Reading an antibody interface on a Microviridae nonstructural protein

A histidine sits in a loop just ahead of a helix, its ring able both to form hydrogen bonds and to lie against other side chains. It belongs to our target, a nonstructural protein from unclassified Microviridae, shown here possibly as a single domain. The binder is an antibody Fv.

Target: MQTKAVSVFDKKTGLYSDPFFVRHLGDALRQWDIVRKNPDTKYGKNPEDFDLFTVGVFDDESGELIKEKPQHIASGV

Starting design: VH: QVQLQHSGGGLEQPGGSLRISCAASGFTFSNHDMSWVRQAPGKGLQWVSTIEAGGGETHYADSVRGRFTVSRDTSKNMVYLQMNSLRVEDTALYYCVKIEFRNHFWGQGTLVTVSS VL: DIQMTQSPATLSVSPGETVTLSCRASQSVYEALAWYRHKAGQAPMILVSGATTRASGAPARFSGSGYGTEFTLTITSLQSEDFAVYYCLQILDYPYTFGQGTKVEVK

Backbone model:
């Protein structure tokens, strides 16, 4: 089974967060929509500062973490 | 550059079987989901099947579930669609597609005709 | 299943016009929407991914907008190759589903 590595890019710092892993990108979009709209979160306070990217894949049978070029999938706003 | 090369189309009778194939190049095949999309004559585009990377979890449109099997061979960079119990409505141009969130790449398609 | 409904079904326009095509999802697909141009005899060409991002290789005259359930594709200054059928596609959940298409034809 492979999972997608997803990271939040902070446009102010130029840094990617530690990745989190999802089975399907739809799950990442649902979770992102919750946090970017919640003003009590770092992301919801200034959502224009953040973008969501895929950054790789994890394979649970081989134990391999496979890097990929970051690909934008959603914005904060 | 991504290339998706089709083979294996043709004419078959209702109830028959056919296997179509897609050879992939220009990307790390083992890391990417692969899909089949079809267009019947005079109709729009219809998603048929996806095989996920890694363990190869498979997904099917209701109209083909139980009759079609998608598979892949990572050593040969091949995607296959085994079509059993063919029906006339399966007549279509079949596309192999690399569908990712941002990057969608299409083969040129192979024609499958099912008629008596 | 998520149903995608495109409007209009057919659009008759002249070269050089600006047009807007619509796509509606039966439930939120967030940003998980793509637009395609499909000319007879060719493979579909992706124009927009992620609802708003113009695809690499797509002409600058194409732009996408929308989020959730309502999406639009705008084509400024139609060219001869733009008389084709356009599809939206959601990739949020299986089964992936296309809209029924909008045919853009010369007036």
């Amino acid at each position: 089974m492979q999972t997608k590595a997803v990271s939040v890019f902070d446009k102010k710092t130029g840094l990617y967060s530690d990745p989190f892993f999802v089975r399907h990108l739809g799950d990442a979009l649902r979770q992102w929509d919750i946090v970017r709209k919640n003003p009590d979160t770092k992301y919801g306070k200034n959502p224009e500062d953040f973008d969501l990217f895929t950054v790789g894949v994890f394979d649970d049978e081989s134990g391999e973490l496979i890097k990929e070029k970051p690909q934008h999938i959603a914005s904060g706003v | 550059q991504v290339q998706l090369q089709h083979s294996g189309g043709g004419l078959e009778q209702p109830g028959g079987s056919l296997r179509i194939s897609c050879a992939a190049s220009g990307f790390t095949f083992s890391n990417h989901d692969m899909s089949w999309v079809r267009q019947a004559p005079g109709k729009g585009l219809q998603w048929v099947s996806t095989i996920e990377a890694g363990g190869g979890e498979t997904h099917y449109a209701d109209s083909v579930r139980g009759r079609f099997t998608v598979s892949r061979d990572t050593s040969k960079n091949m995607v296959y669609l085994q079509m059993n119990s063919l029906r006339v409505e399966d007549t279509a141009l079949y596309y192999c597609v690399k569908i990712e969130f941002r990057n969608h790449f299409w083969g040129q398609g192979t024609l499958v005709t099912v008629s008596s | 299943d998520i149903q995608m409904t495109q409007s209009p079904a057919t659009l008759s326009v002249s070269p050089g016009e600006t047009v807007t095509l619509s796509c509606r999802a039966s439930q939120s697909v967030y940003e998980a929407l793509a637009w395609y141009r499909h000319k007879a005899g060719q493979a579909p060409m992706i124009l927009v991914s992620g609802a708003t991002t113009r695809a690499s290789g797509a002409p600058a005259r194409f732009s996408g907008s929308g989020y959730g359930t309502e999406f639009t594709l705008t084509i400024t200054s139609l060219q001869s190759e733009d008389f084709a059928v356009y599809y939206c596609l959601q990739i949020l959940d299986y089964p992936y589903t296309f809209g029924q298409g909008t045919k853009v034809e010369v007036k």

Every structure here is computed, and every verdict on binding comes from a model rather than a measurement. H: and L: mark the antibody's heavy and light chains, each numbered sequentially, and unprefixed residues are the target's.

That histidine is His24, and it begins hydrogen-bonded to H:Glu52. Its neighbour Arg23 pairs with H:Glu52 and H:Glu57. Along the helix, H:Phe101 covers Leu25 and Leu29, L:Tyr30 lies over Leu29, Arg30 and Asp33, and the framework residue L:Tyr67 hydrogen-bonds to Asp33 and Arg36. Each variant is compared with the current lead, initially this design.

What follows from H:N31S with H:R102N? H:Asn31 in CDR-H1 grazes Gln2, Ile66 and Glu68, while H:Arg102 in CDR-H3 rests against Gln71 and hydrogen-bonds to the His72 backbone.

Prediction: Binding is stronger, and the variant becomes the current lead. The serine adds a faint touch on Val57, and the asparagine keeps Gln71 but drops the hydrogen bond. These contacts do not explain the gain, and neither change can claim it alone.

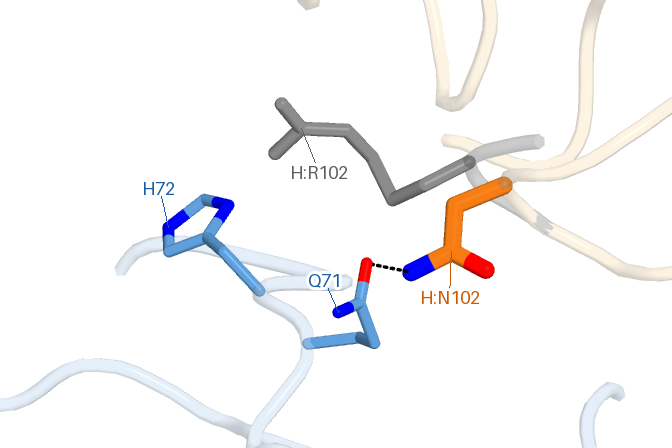
H:R102N beside Gln71 and His72, with the old side chain gray, the new one orange and target residues blue. These views use one predicted model apiece and draw its polar contacts as dashes; the text counts only contacts that most of the models share.

In CDR-L3, L:Leu92 lies against Gly26 near the start of the helix. How does L:L92F fare?

Prediction: The change is predicted to boost binding and is carried forward. L:Phe92 keeps Gly26 and bonds to His24 through its backbone. L:Tyr94 and L:Tyr96 close around His24, the latter with a hydrogen bond, while L:Asp93 loses its salt bridge to Arg30. Glycine leaves room for a flat ring, which may help seat the whole loop.

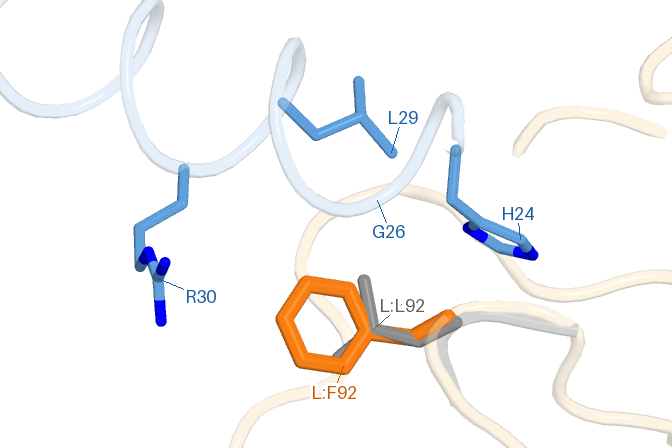
L:L92F with His24, Gly26, Leu29 and Arg30.

L:Glu31 in CDR-L1 touches Leu29 and Ala74 and forms a salt bridge with Arg36. What if L:E31Q is paired with L:F92L, replacing the ring over Gly26?

Prediction: Expect a much weaker binder. The glutamine holds only Ala74. The leucine keeps Gly26 and the backbone bond, and the Arg30 salt bridge returns, apparently too little to offset the lost charge and ring.

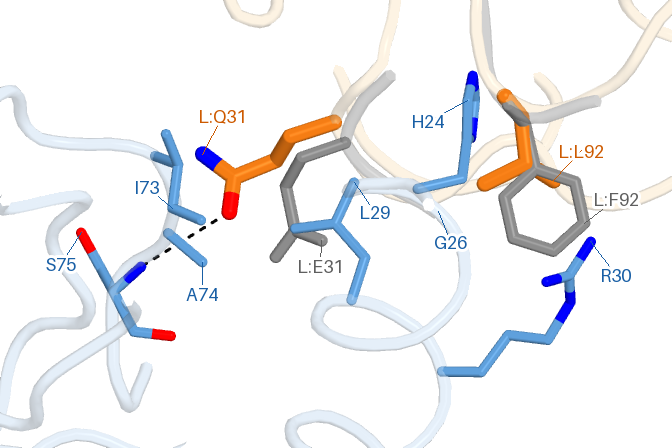
L:E31Q and L:F92L with His24, Gly26, Leu29, Arg30 and Ala74.

H:Phe101 fills a hydrophobic patch made of Leu25, Leu29 and Ile73. What does H:F101W do there?

Prediction: Binding is essentially unchanged, and the lead stays. Tryptophan covers the same residues and adds a hydrogen bond to the Ile73 backbone, while L:Tyr67 gains one to Lys37. The patch seems to accept a larger ring without rewarding it.

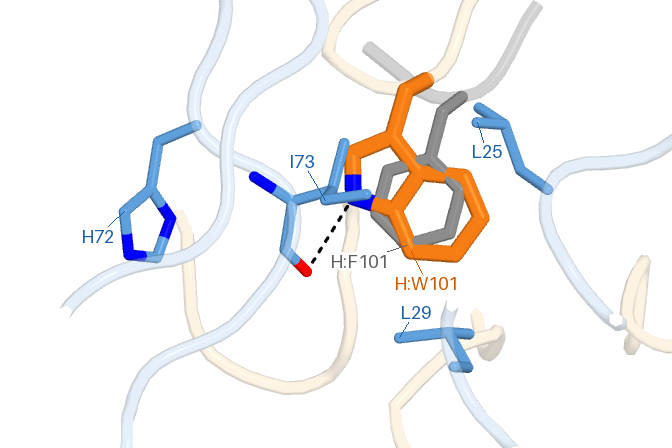
H:F101W with Leu25, Leu29, His72 and Ile73.

How about H:A53V, H:N103Y, L:E31A and L:D93G together? H:Ala53, H:Asn103 and L:Asp93 only brush Gln2, Gln71 and His24 respectively, while L:Glu31 holds Leu29, Ala74 and Arg36.

Prediction: The effect is strongly negative, and the model cannot place the antibody reliably. Stripping L:Glu31 to a methyl group is a plausible cause, but any of the changes could contribute.

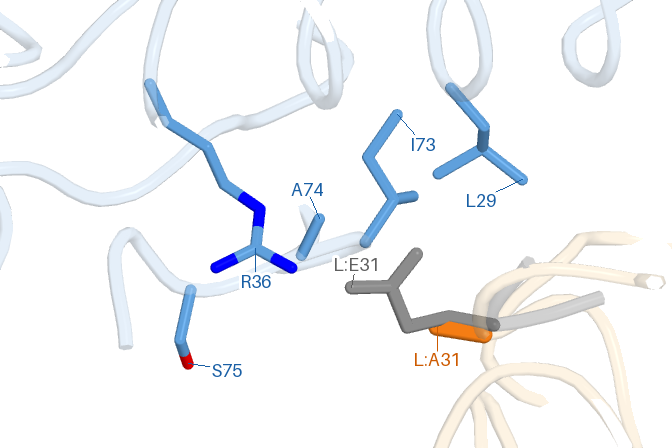
L:E31A with Leu29, Arg36 and Ala74.

Take H:Phe101 on its hydrophobic patch and L:Tyr96, which touches and hydrogen-bonds to His24. What comes of H:F101Q with L:Y96F?

Prediction: The pair is predicted to destabilize the complex severely. The glutamine bonds to the Ile73 backbone but loses Leu29. Lacking the hydroxyl, L:Phe96 leaves His24, as do L:Phe92 and L:Tyr94, though H:Glu52 bonds to it again and L:Tyr67 leans on Arg36. Both the patch and the histidine probably suffer.

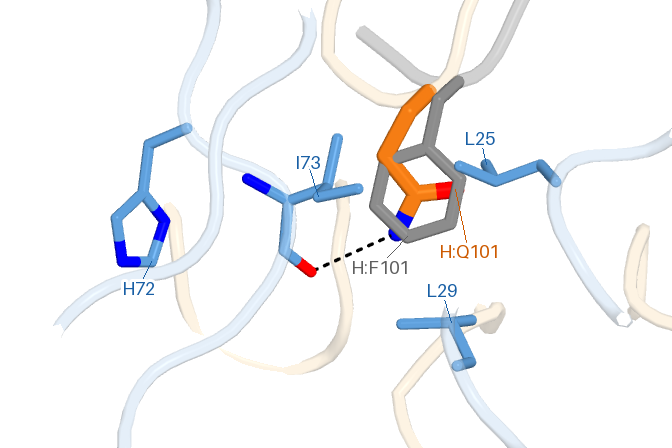
H:F101Q with Leu25, Leu29 and Ile73.

What happens when L:E31V alone puts a hydrophobic residue in place of the glutamate touching Leu29, Ala74 and Arg36?

Prediction: Binding is far weaker, with no dependable pose. A short, branched valine may fit poorly here, and it offers nothing polar to the nearby arginine.

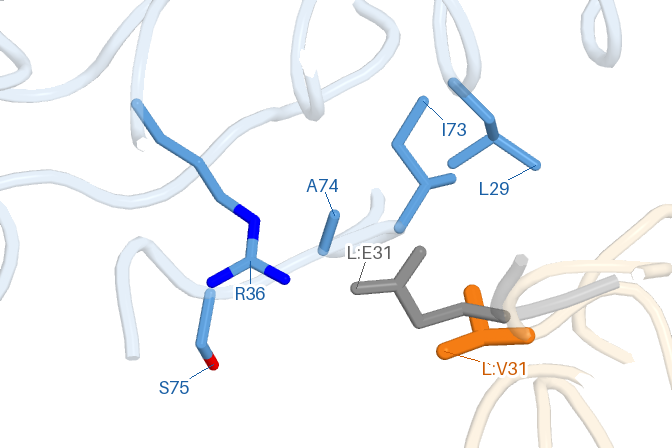
L:E31V with Leu29, Arg36 and Ala74.

H:Ser30 bonds to Gln2 through its backbone, and L:Tyr94 rests against His24. Where do H:S30Q and L:Y94L take us?

Prediction: This is expected to be a weaker binder. The Gln2 bond survives, as a backbone bond can. The leucine has no lasting contact, and L:Phe92 and L:Tyr96 release His24 while H:Glu52 picks it up. That points toward the missing tyrosine, though the pair cannot settle it.

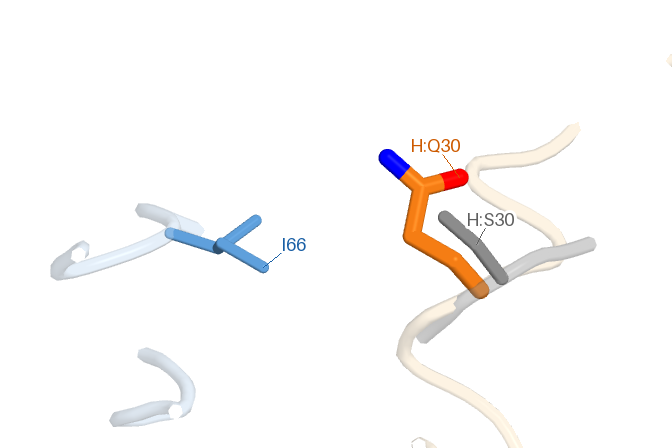
H:S30Q with Ile66.

What does L:Y94N do by itself to the tyrosine's contact with His24?

Prediction: It diminishes binding. The same CDR-L3 contacts with His24 vanish, and a new bond from H:Glu100 to Gln71 does not compensate. Since neither leucine nor asparagine holds the histidine, the aromatic ring probably organizes this cluster.

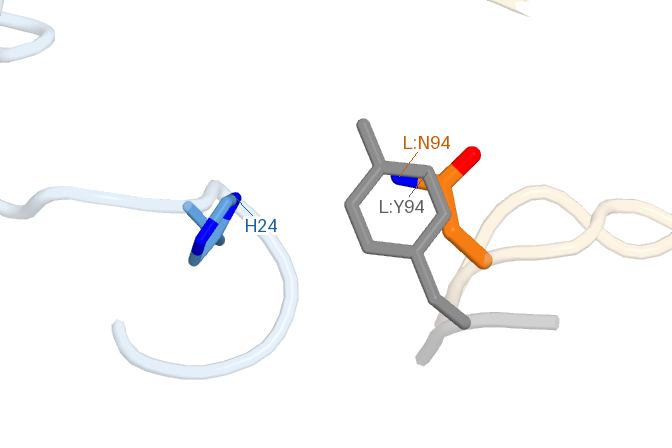
L:Y94N with His24.

Consider H:H32Y, H:A53G, H:N102E and L:E31Q. H:His32 skims Glu68, H:Ala53 skims Gln2, H:Asn102 meets Gln71, and L:Glu31 has its usual three partners. What is the net result?

Prediction: Binding falls sharply. The tyrosine gains Val57 and a hydrogen bond to Glu68, the glycine grazes Met1 and Gln2, and H:Glu102 bonds to the His72 backbone, but L:Gln31 loses Leu29 and Arg36. Added contacts evidently need not improve a design.

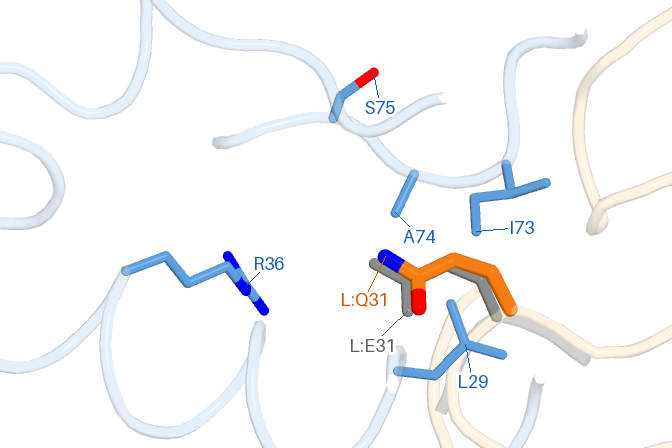
L:E31Q with Leu29, Arg36 and Ala74.

And L:E31Q alone, which keeps the shape of the residue touching Leu29, Ala74 and Arg36 but removes its charge?

Prediction: The effect is negative. Only Ala74 remains in contact, so losing the salt bridge and Leu29 likely explains the cost. The drop is milder than in the earlier variants containing this change, suggesting that its companions there did harm too.

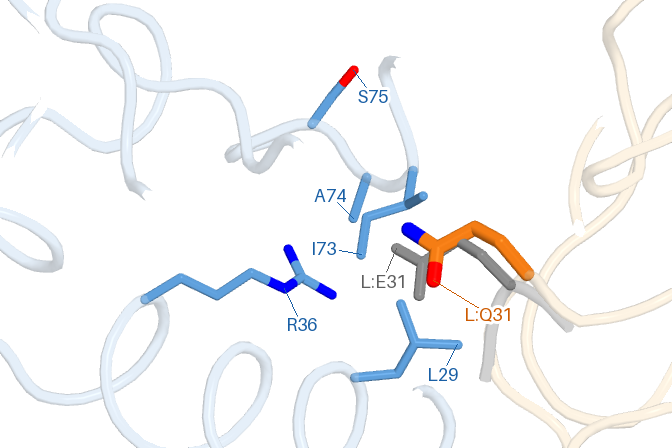
L:E31Q with Leu29, Arg36 and Ala74.

How does an aromatic ring, through L:E31Y, compare with the glutamate between Leu29, Ala74 and Arg36?

Prediction: It greatly destabilizes the complex, leaving no trustworthy arrangement to inspect. Tyrosine may be too bulky. With valine also faring badly, the position seems to prefer a slender, polar side chain.

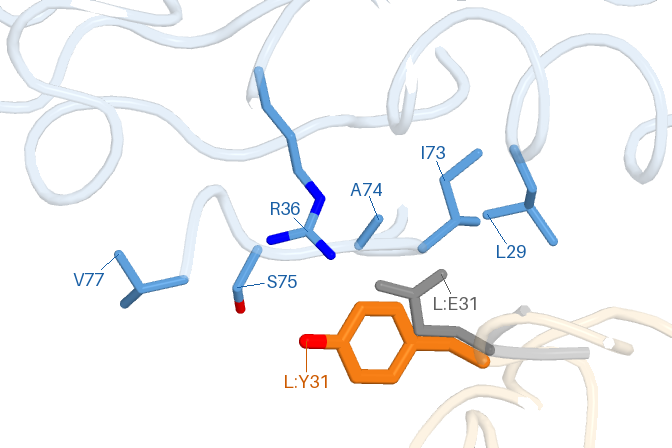
L:E31Y with Leu29, Arg36, Ala74 and Val77.

What of H:H32N, H:G54N, H:E57W and L:F92T? H:His32 lightly touches Glu68, H:Gly54 lightly touches Met1 and Gln2, H:Glu57 pairs with Arg23, and L:Phe92 covers Gly26 and bonds to His24.

Prediction: Binding is weaker. H:Asn32 loses contact and H:Asn54 stays marginal. The tryptophan trades a salt bridge for packing against Met1 and Arg23, and H:Ala53 settles against Gln2. The threonine keeps the backbone bond but uncovers Gly26. The lost ring or salt bridge could be responsible.

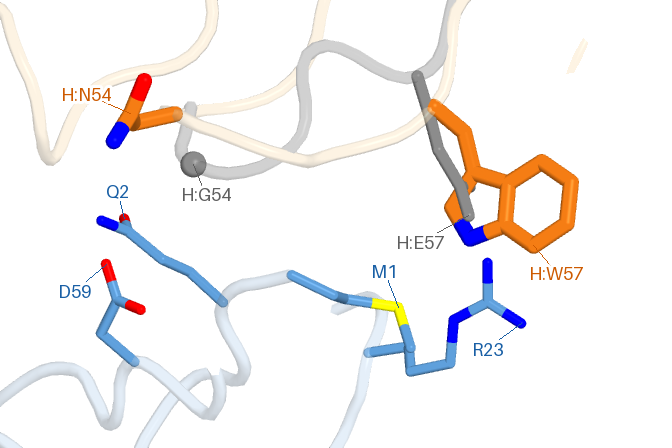
H:G54N and H:E57W with Met1, Gln2, Arg23 and Asp59.

Suppose H:E57P, H:F101Y, L:Y94D and L:Y96W replace the Arg23 partner, the ring on the hydrophobic patch and both tyrosines at His24. What then?

Prediction: The variant is expected to be a far weaker binder. H:Tyr101 still covers the patch, but proline scarcely reaches Arg23, and neither new light-chain residue holds the target. The L:Phe92 bond to His24 and the L:Glu31 contact with Ala74 also go. Dismantling the histidine cluster is a likely contributor.

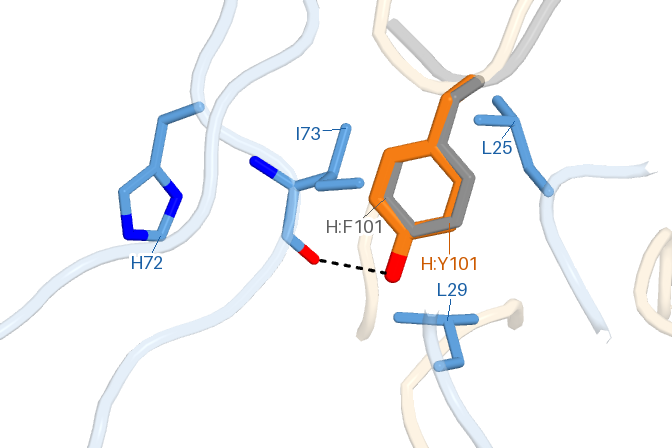
H:F101Y with Leu25, Leu29 and Ile73.

L:Ala32 makes only glancing contact with Leu29. What is the effect of L:A32V?

Prediction: It is strongly negative, and no reliable pose emerges. Two extra methyl groups may crowd Leu29 or the neighbouring loops. Light contact need not mean spare room.

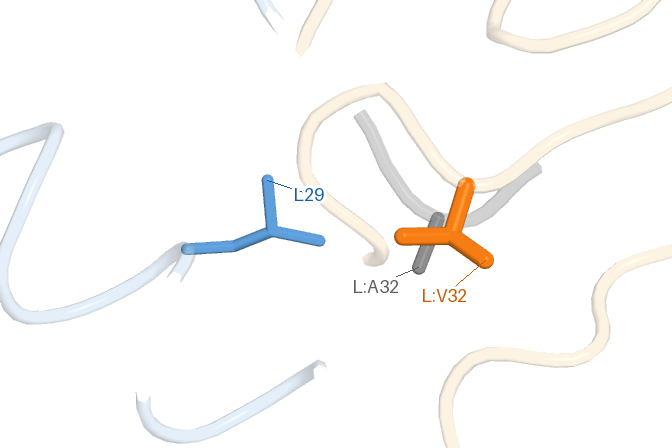
L:A32V with Leu29.

How do H:S31D, H:G54S, H:F101L and L:Y30L combine? H:Ser31 and H:Gly54 hover near Gln2, the former also near Val57 and Glu68, while H:Phe101 and L:Tyr30 both cover Leu29 and the surface around it.

Prediction: Binding is greatly diminished, and the antibody's placement becomes uncertain. Removing both rings from the helix is a reasonable suspect, although neither change is isolated.

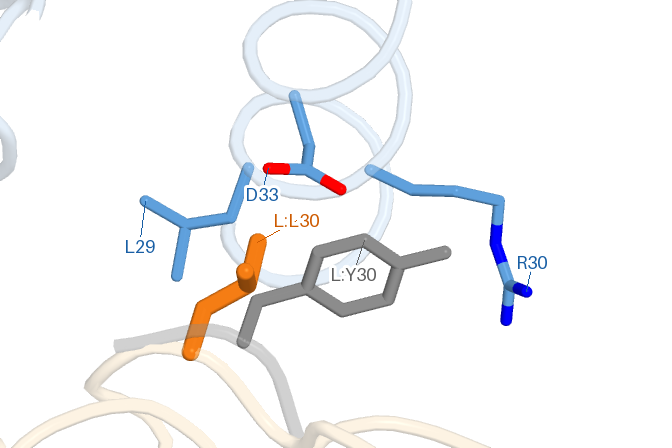
L:Y30L with Leu29, Arg30 and Asp33.

H:Gly55 in CDR-H2 just reaches Met1. What does H:G55L bring?

Prediction: Binding is much weaker. The leucine meets Asp59, but H:Ser30 loses Gln2, H:Phe101 loses Leu25 and L:Glu31 loses Ala74. Losses so widespread suggest that the added bulk, or the loss of glycine's flexibility, shifts the whole antibody.

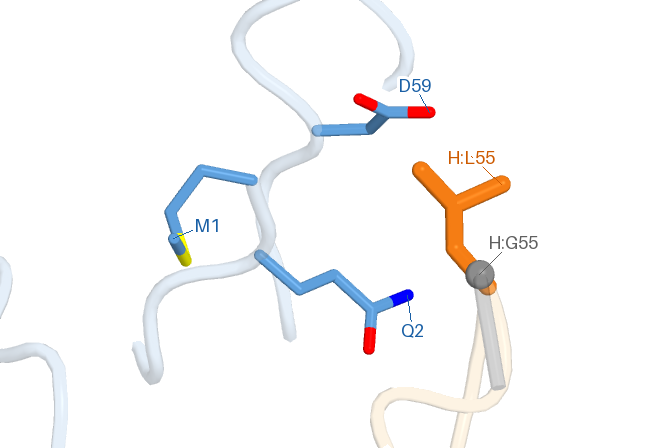
H:G55L with Met1, Gln2 and Asp59, the old binder laid onto the new pose.

What about H:D33E, H:A53G, H:N103D and L:E31Q? H:Asp33 forms a salt bridge with Lys4, H:Ala53 and H:Asn103 brush Gln2 and Gln71, and L:Glu31 holds Leu29, Ala74 and Arg36.

Prediction: The combination is predicted to stabilize the complex and becomes the current lead. Both salt bridges go, H:Glu33 and H:Asp103 have no lasting contacts, and H:Gly53 still grazes Gln2. This time L:Gln31 keeps Leu29 as well as Ala74, and H:Ser31 settles against Ile66. A subtle reseating may be at work, but the contacts explain little. Since L:E31Q alone is unfavorable, the gain depends on the accompanying changes.

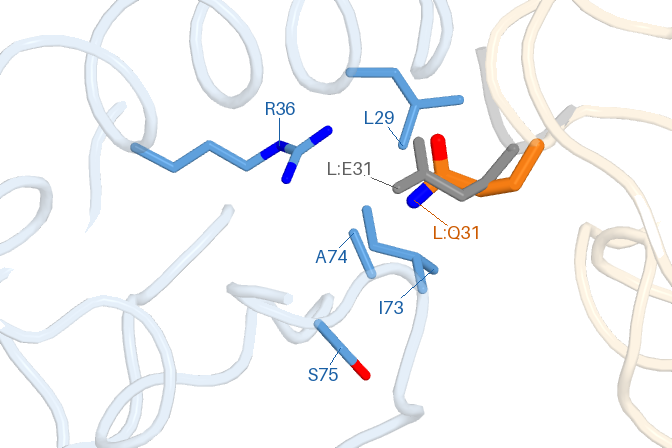
L:E31Q with Leu29, Arg36 and Ala74.

This variant is the best overall, with a confidently modelled interface and predicted binding far stronger than at the start. It carries H:N31S, H:D33E, H:A53G, H:R102N, H:N103D, L:E31Q and L:L92F.

Final design: VH: QVQLQHSGGGLEQPGGSLRISCAASGFTFSSHEMSWVRQAPGKGLQWVSTIEGGGGETHYADSVRGRFTVSRDTSKNMVYLQMNSLRVEDTALYYCVKIEFNDHFWGQGTLVTVSS VL: DIQMTQSPATLSVSPGETVTLSCRASQSVYQALAWYRHKAGQAPMILVSGATTRASGAPARFSGSGYGTEFTLTITSLQSEDFAVYYCLQIFDYPYTFGQGTKVEVK

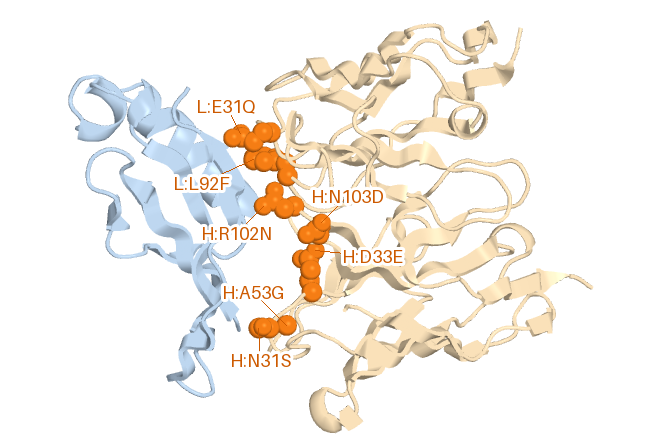
The final complex, target pale blue and binder pale orange, with side chains that differ from the start as orange spheres.

So what does this target want? The predictions favor aromatic rings around His24 and Gly26, supplied by L:Phe92, L:Tyr94 and L:Tyr96. They favor phenylalanine or tryptophan at H:101 over Leu25, Leu29 and Ile73. The best design also retains L:Tyr30 along the helix, L:Tyr67 at Asp33 and Arg36, and H:Glu52 at Arg23, though none is varied alone.

At L:31 the predictions favor a slender polar residue that reaches Leu29 and Ala74: glutamate, or glutamine in the right company. They argue against valine or tyrosine there, against enlarging L:Ala32 or H:Gly55, and against giving up the rings around the histidine.